The target is bL21, a protein of the bacterial large ribosomal subunit, shown here as a sequence that may cover only one domain. The site is formed mainly by strands near its N-terminus and by a later pair of strands joined by a short loop. The binder is a 120-residue nanobody, numbered sequentially and not by an antibody scheme. Nothing here has been tested at the bench: all structures and effects on binding are computed.

Target sequence: MYAVIRSGGKQYRVSEGDVLRVEKLPAEVGETVQFDDVLMVGSGSEVKIGTPHVEGGSVKAEVLEQDRHRKVEVTKFKRRQGYRRHHGHRQPYTQVKITGISAG

Starting nanobody: QVQLVETGGGLVQAGGSLRLSCAASGNPSDFIIMGWFRQAPGKQRELVAAIDWDGPTYYADSVKGRFTISRDNTKGSVYLQMNSLKPEDTAVYYCAAWLFLSDGRVEEYWGRGTQVTVSS

Folding the sequences together gives this model.
Amino acid sequence: MYAVIRSGGKQYRVSEGDVLRVEKLPAEVGETVQFDDVLMVGSGSEVKIGTPHVEGGSVKAEVLEQDRHRKVEVTKFKRRQGYRRHHGHRQPYTQVKITGISAG
Amino acid sequence: QVQLVETGGGLVQAGGSLRLSCAASGNPSDFIIMGWFRQAPGKQRELVAAIDWDGPTYYADSVKGRFTISRDNTKGSVYLQMNSLKPEDTAVYYCAAWLFLSDGRVEEYWGRGTQVTVSS
């Protein structure tokens, strides 16, 4: 069973047990979040495709990591210029583990 | 950029047949589901049929046994054979496709639609 969810303006194909990075969510590490913006659910030879949403569809996930406030760890050997600012700007993300999919 | 173009719509008498075609510009090889939706005036858009890239098909109950979805991977096309047409099949028919990217993202594409009118 898989679902397609929309979160943060992007769509993701997810299955139970998947670990993925989504656009940052306002949640704490260890918190359970629910994605209600479910666009498709596929299971074996069946598919439900929403117009735009699958009625009653939901996906639950556990927050594993939040990136935006992450600090660069100081190593045993410091490089002077490498520690003056966070290196390598990335889009903020939330890492989640998919714990359940409901087709409604 | 994928573009979907529907052809084959028109006017047909009840009991007749039509074959809809949908061509995708560019034929992405990754995990594409294609399908047909329809919308009658004043009603919600509904799924008619869908086909996975590896062959599994789905049909709405209202069209089972009358409609057949198929695809031609060499042309990047999907087809809907519509037999035993009824006035209630009258709608604008839309082609849609979902591209599953290797990073887990999904891109959704829609055609502009083609009118099917079934007269009694």
């Amino acid at each position: 069973m898989y679902a397609v969810i929309r979160s943060g303006g992007k769509q993701y194909r997810v299955s139970e047990g998947d670990v993925l990075r989504v656009e940052k969510l306002p949640a704490e590490v260890g918190e359970t979040v629910q994605f209600d913006d479910v666009l498709m659910v596929g299971s074996g030879s069946e598919v439900k495709i929403g117009t735009p949403h699958v009625e009653g569809g939901s996906v639950k996930a556990e927050v594993l990591e939040q990136d935006r406030h992450r600090k660069v760890e100081v190593t045993k050997f410091k490089r002077r210029q490498g520690y003056r600012r966070h290196h390598g700007h990335r889009q903020p993300y939330t890492q989640v583990k998919i714990t359940g999919i409901s087709a409604g | 950029q994928v573009q979907l173009v529907e052809t084959g719509g028109g006017l047909v008498q009840a009991g007749g047949s039509l074959r809809l075609s949908c061509a995708a510009s560019g034929n992405p090889s990754d995990f594409i589901i294609m399908g047909w939706f329809r919308q009658a005036p004043g009603k919600q858009r509904e799924l008619v049929a869908a086909i996975d890239w590896d062959g599994p098909t789905y049909y709405a109950d209202s069209v089972k046994g009358r409609f057949t979805i198929s695809r031609d991977n060499t042309k990047g096309s999907v087809y809907l054979q519509m037999n035993s047409l009824k006035p209630e099949d009258t709608a604008v028919y839309y082609c849609a496709a979902w591209l599953f990217l290797s990073d887990g993202r999904v891109e959704e594409y829609w055609g502009r639609g083609t009118q099917v009118t079934v007269s009694s």

Each trial alters the current lead, initially the starting nanobody, and is compared with it. All substitutions are in the binder.

## Trial 1: W98L + V106A

Both positions lie in CDR3. Trp98 rests on target Met40 and Ile49, while Val106 contacts target Val4, Gln11, Tyr12 and Arg13 and makes a backbone hydrogen bond with Gln11. The W98L + V106A change is predicted to hurt binding severely. The variant cannot be placed reliably on the target. Both side chains shrink, so lost nonpolar contact is a plausible cause.

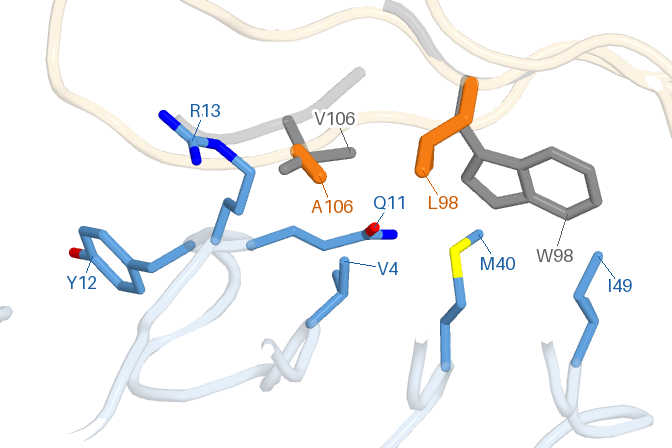
V106A and W98L, overlaid on the earlier pose by target Val4, Gln11, Tyr12, Arg13, Met40 and Ile49, with old side chains gray, new ones orange and target residues blue. Each close-up shows one of several predicted models, with close polar atoms joined by dashes; the text counts only contacts that most of the models share.

## Trial 2: Y58V + F100D + V106S

Tyr58 in CDR2 lies against target Val47, and Phe100 in CDR3 against target Tyr2, Val4 and Arg13. Val106 sits on the Gln11 strand. The predicted effect is strongly unfavorable for binding, and no dependable binding mode emerges. Putting polar groups into nonpolar contacts may be costly, but the substitutions cannot be separated.

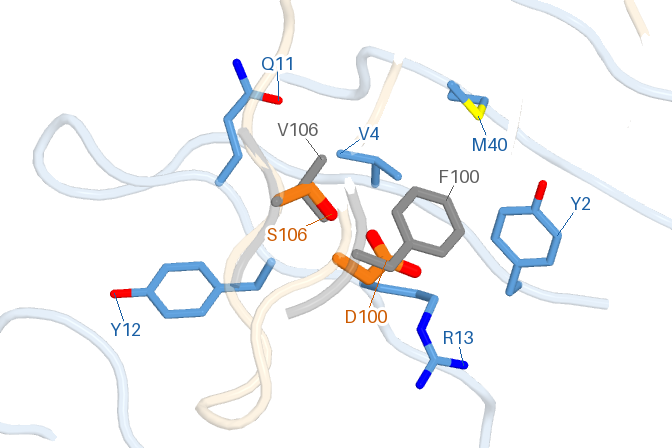
F100D and V106S, overlaid on the earlier pose by target Tyr2, Val4, Gln11, Tyr12, Arg13 and Met40.

## Trial 3: G104A + V106F

Gly104 in CDR3 makes a backbone hydrogen bond with target Arg13, as Val106 does with Gln11. In this variant, predicted recognition of the target is far poorer than in the current lead. The position of the nanobody becomes uncertain. Added bulk at either site might disturb the backbone pairing.

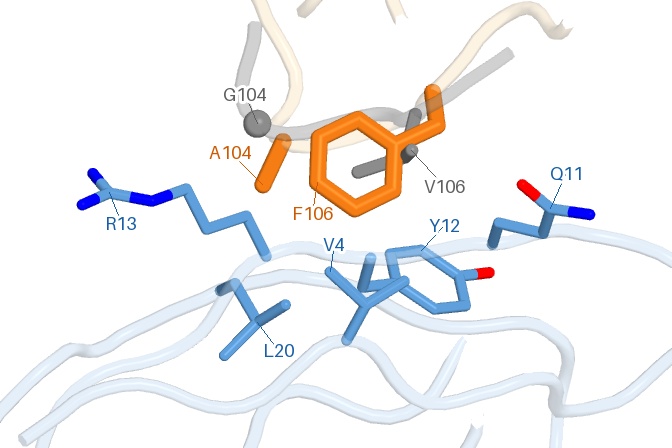
V106F and G104A beside target Val4, Gln11, Tyr12, Arg13 and Leu20.

## Trial 4: I33Y + Y58E + W98M

Ile33 in CDR1 grazes target Tyr2 and Met40, Tyr58 contacts target Val47, and Trp98 covers target Met40 and Ile49. The change is predicted to hurt binding greatly, leaving no well-defined complex. A bulky ring at 33 or a charge beside Val47 could be responsible, although no single cause is established.

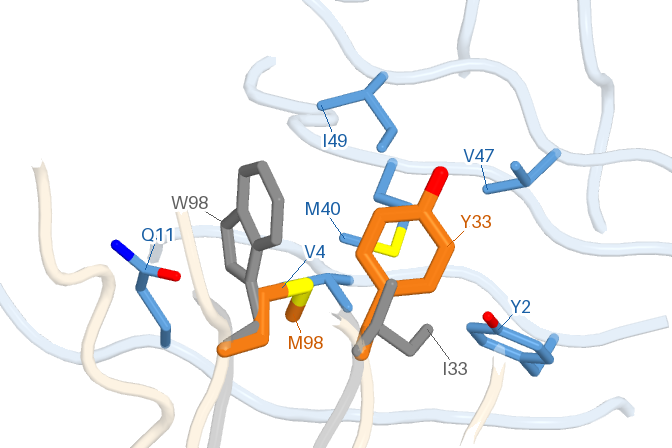
W98M and I33Y, overlaid on the earlier pose by target Tyr2, Val4, Gln11, Met40, Val47 and Ile49.

## Trial 5: V106Y

Only Val106 changes, at its contact with target Val4 and the stretch from Gln11 to Arg13. The computed effect is strongly unfavorable for binding, and the variant has no reliable placement. This substitution therefore suffices to disrupt the modelled interface. Valine is compact and favors strand geometry, and tyrosine probably does not fit the same space.

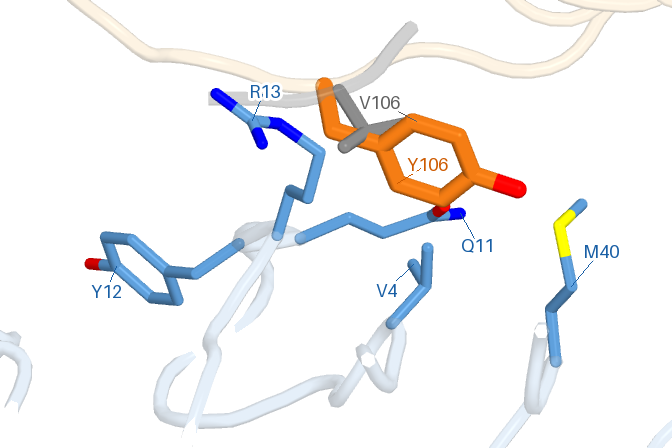
V106Y, overlaid on the earlier pose by target Val4, Gln11, Tyr12, Arg13 and Met40.

## Trial 6: R105Y

Arg105 in CDR3 lies along target Tyr12. In the R105Y variant, modelled recognition is poorer than in the current lead. The tyrosine keeps the Tyr12 contact and also reaches target Lys10, so the contacts do not explain the loss.

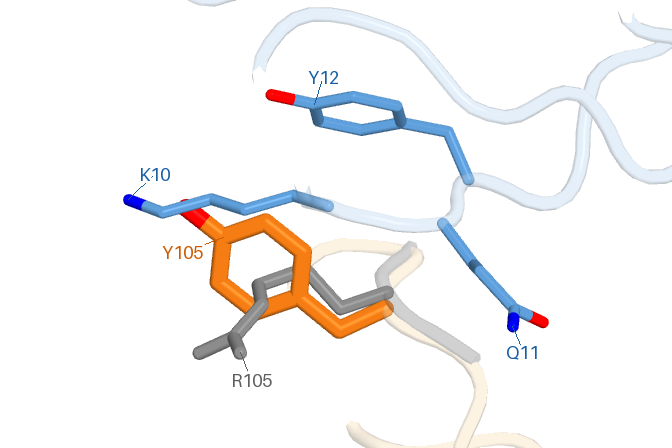
R105Y beside target Lys10, Gln11 and Tyr12.

## Trial 7: A50P + V106L

Ala50 in CDR2 lightly contacts target Val47 and Ile49, and Val106 lies against the Gln11 strand. The change is predicted to hurt binding severely, and the docking is unresolved. Proline may distort the nanobody's own strand, and leucine branches at a different carbon from valine. Either could account for the result.

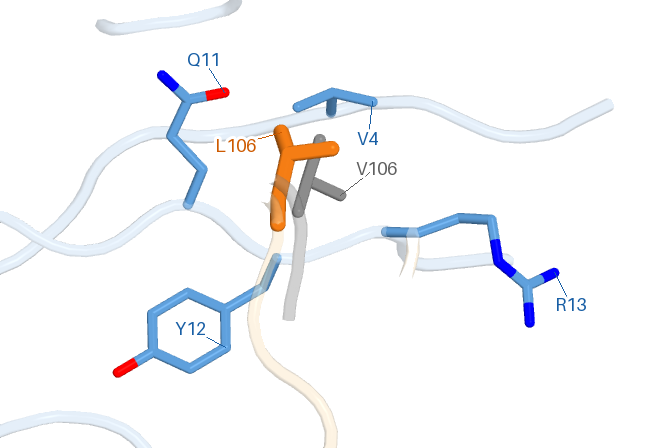
V106L, overlaid on the earlier pose by target Val4, Gln11, Tyr12 and Arg13.

## Trial 8: G104V

Gly104 meets target Arg13 through its backbone. The predicted effect of G104V is strongly unfavorable for binding, with no trustworthy arrangement of the complex. Valine branches directly beside the main chain, which may be incompatible with the loop's conformation here.

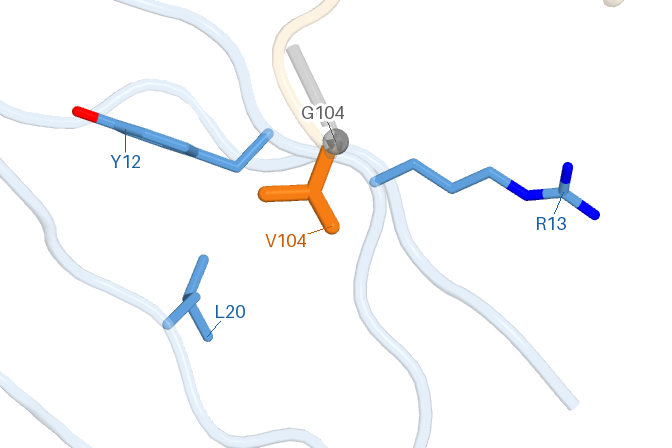
G104V beside target Tyr12, Arg13 and Leu20.

## Trial 9: G104H

The same glycine, paired with target Arg13, becomes histidine. In this variant, predicted recognition is improved over the current lead. His104 retains the backbone pairing, adds a hydrogen bond to the Arg13 main chain and contacts target Asp18 and Leu20. Binder Arg105 now lies near the like-charged target Lys10. Size alone thus seems not to explain the valine result: histidine, unbranched at its first carbon, can apparently reach new surface without upsetting the loop. G104H is carried forward.

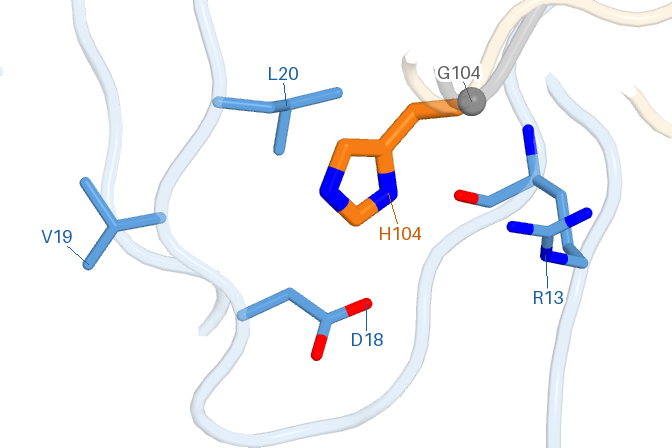
G104H beside target Arg13, Asp18, Val19 and Leu20.

## Trial 10: I33L + V106N

In the current lead, Ile33 rests on target Met40 and Val106 remains against the Gln11 strand. The change is predicted to hurt binding greatly, and no credible complex is obtained. The polar asparagine is the likelier cause, given the sensitivity of position 106, but it is not tested alone.

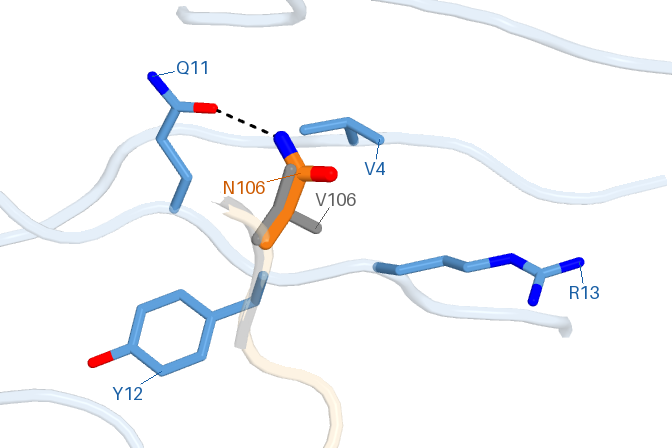
V106N beside target Val4, Gln11, Tyr12 and Arg13.

## Trial 11: P56R + Y58R

In CDR2, Pro56 contacts target Ser45, while Tyr58 now only brushes target Val47. The computed effect is favorable for binding. Arg56 extends along target Gly42, Ser45, Glu46 and Val47 and hydrogen-bonds to the Gly44 backbone, and Arg58 lies across target Val47 and Ile49. Long side chains with polar tips appear to suit this mix of nonpolar surface and exposed main chain, though neither can be credited alone.

Elsewhere, binder Ile32 gains target Tyr2 and Arg13, and Ile33 gains Val47. Binder Phe37, Trp98 and Phe100 lose target Thr51, Ile49 and Tyr2, respectively. Both arginines are carried forward.

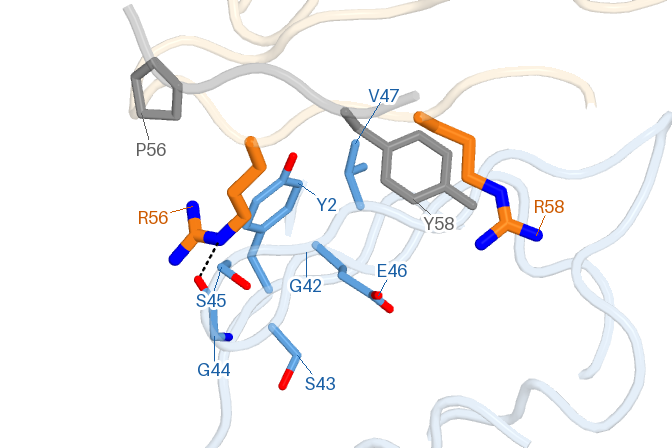
P56R and Y58R beside target Tyr2 and Gly42 through Val47.

## Trial 12: R105E

Arg105 contacts target Tyr12 and Lys10, whose positive charge it shares. In the R105E variant, predicted recognition is about equal to that of the current lead. Glu105 forms a salt bridge with Lys10 and keeps Tyr12, while binder His104 trades its added hydrogen bond to target Arg13 for one to Asp18. An exposed ion pair may barely repay the cost of displacing water. The lead is unchanged.

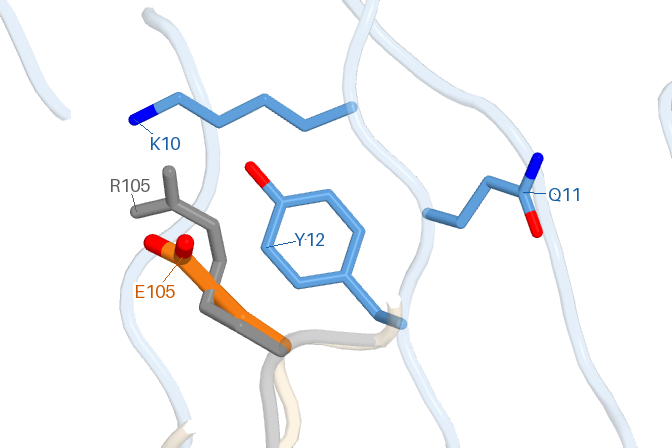
R105E beside target Lys10, Gln11 and Tyr12.

## Trial 13: E108Y

Glu108 in CDR3 forms a salt bridge with target Arg6 and a hydrogen bond with Gln11. The E108Y change is predicted to hurt binding. Tyr108 makes no persistent contact, and target Ile49 passes from binder Arg58 to Ile33. Losing the polar interactions without replacement probably contributes.

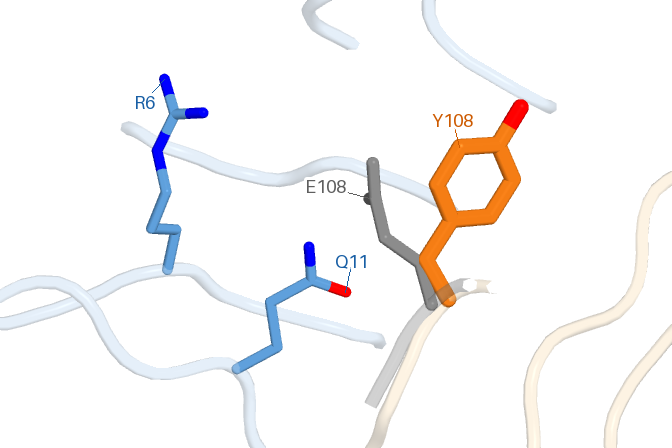
E108Y beside target Arg6 and Gln11.

## Trial 14: T57Y + W98L

Thr57 in CDR2 skims target Ser45, Glu46 and Val47, and Trp98 rests on target Met40. The predicted effect is roughly neutral for binding, so the lead stands. Tyr57 makes backbone hydrogen bonds with Ser45 and Val47, and Leu98 contacts target Val4 as well as Met40. Losses may offset these gains: binder Ala50 leaves target Ile49, Arg56 leaves Val47, and His104 again exchanges a bond to Arg13 for one to Asp18. Tolerance of Leu98 points toward V106A as the problem in trial 1, although the background differs.

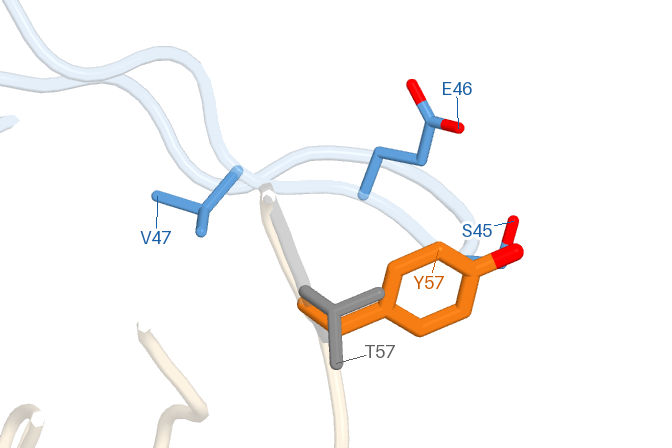
T57Y beside target Ser45, Glu46 and Val47.

## Trial 15: R56T + W98V + V106F

Arg56 runs along the target's Gly44 loop, Trp98 contacts target Met40, and Val106 lies against target Gln11 to Arg13. In this variant, modelled recognition is far poorer than in the current lead, and the binding mode is undetermined. The aromatic ring at 106 is suspect by analogy with V106Y, but shortening residues 56 and 98 may also matter.

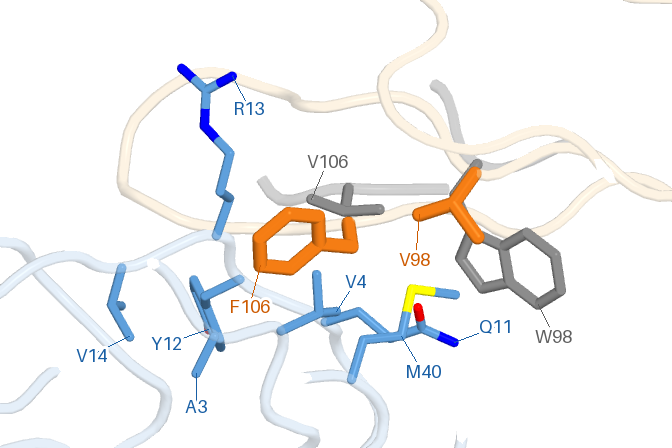
V106F and W98V, overlaid on the earlier pose by target Ala3, Val4, Gln11 through Val14 and Met40.

## Trial 16: I33L + D52N + R58S

Ile33 contacts target Met40 and Val47, Asp52 in CDR2 hydrogen-bonds to target Tyr2, and Arg58 covers target Val47 and Ile49. The change is predicted to hurt binding. Leu33 keeps both partners, but Asn52 loses the hydrogen bond and Ser58 makes only glancing contacts, making these two the likelier causes. Binder Ile32 and Ala50 also lose contacts, and gains by Phe37, Trp98 and Phe100 apparently do not compensate.

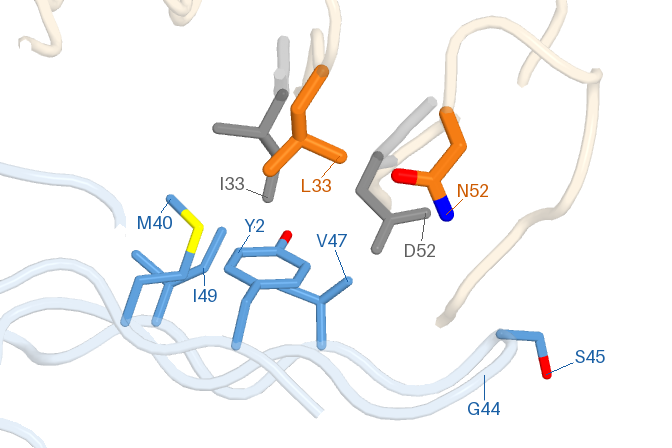
I33L and D52N beside target Tyr2, Met40, Gly44, Ser45, Val47 and Ile49.

## Trial 17: T57H + D103E

Thr57 is in slight contact with target Ser45 to Val47, as is Asp103 in CDR3 with target Tyr12. The computed effect is about neutral for binding, and the lead is retained. His57 remains marginal, Glu103 has no lasting contact, and target Ile49 shifts from binder Arg58 to Ile33. Little seems to be gained or lost at these peripheral positions.

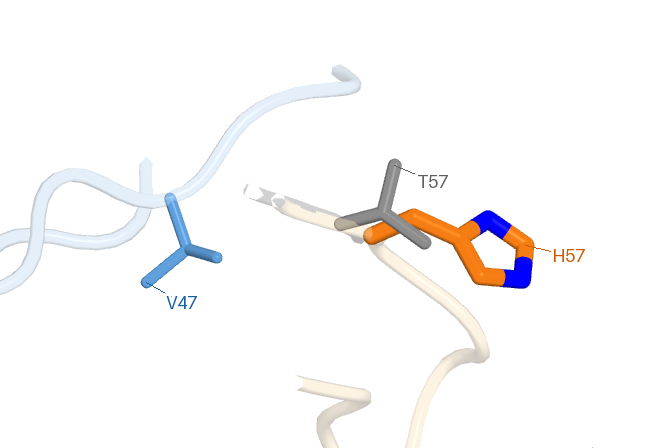
T57H beside target Val47.

## Trial 18: T57L + W98M + R105E

Thr57 skims target Ser45 to Val47, Trp98 contacts target Met40, and Arg105 lies against target Lys10 and Tyr12. In this variant, predicted recognition is improved over the current lead. Leu57 makes backbone hydrogen bonds with Ser45 and Val47, and Met98 contacts target Val4 and Met40. Glu105 keeps both neighbors and removes the like-charge pairing, without forming a salt bridge. Binder Ala50 loses target Ile49, and Glu108 loses Arg6 and Gln11.

Similar contacts brought no net gain in trials 12 and 14, so the improvement may depend on the combination and cannot be assigned to one substitution. All three are kept.

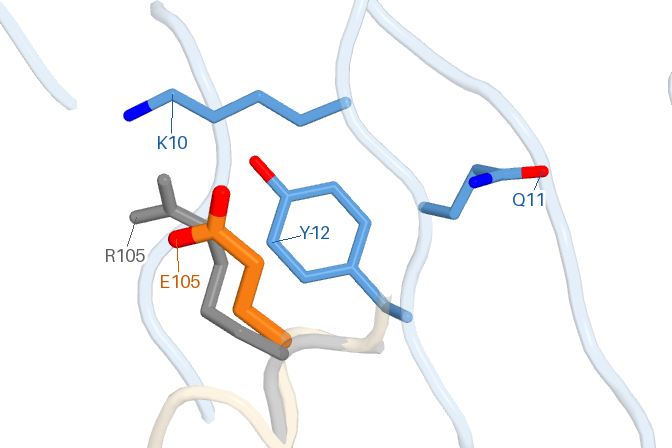
R105E beside target Lys10, Gln11 and Tyr12.

## Final design and interface preferences

The best design is that of trial 18, carrying P56R + T57L + Y58R + W98M + G104H + R105E. It is predicted to bind far better than the starting nanobody, with a confidently modelled interface.

Final sequence: QVQLVETGGGLVQAGGSLRLSCAASGNPSDFIIMGWFRQAPGKQRELVAAIDWDGRLRYADSVKGRFTISRDNTKGSVYLQMNSLKPEDTAVYYCAAMLFLSDHEVEEYWGRGTQVTVSS

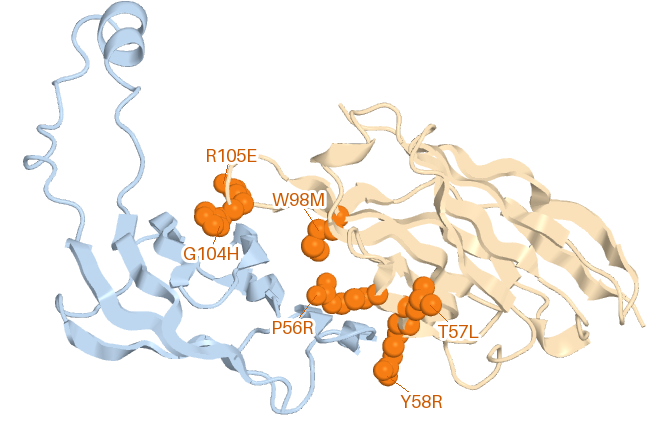
The final complex, with the target in pale blue, the binder in pale orange and side chains that differ from the start as orange spheres.

The predictions favor a binder that pairs its backbone with two parts of bL21. In CDR3, residues 104 and 106 pair with target Arg13 and Gln11. Position 106 is best left as valine, since every variant replacing it fares far worse, although only tyrosine is tested alone. Position 104 favors histidine, which reaches target Asp18 and Leu20, and disfavors valine. At 105, glutamate is compatible with target Lys10 but neutral by itself, while tyrosine is unfavorable.

In CDR2, the favored arrangement has Leu57 pairing with target Ser45 and Val47, flanked by long arginines that cover the Gly44 loop and the Val47 and Ile49 surface. Binder Asp52 supplies a hydrogen bond to target Tyr2. Nonpolar side chains complete the interface: Ile33 and Met98 on target Met40 and nearby valines, framework Leu47 on target Ile49, and Ile32 and Phe100 against target Arg13.

The predictions argue against replacing Asp52 while shortening Arg58, and against tyrosine at 108, even though the contacts of Glu108 do not persist in the final model. A new salt bridge or an extra contact does not by itself ensure better predicted binding.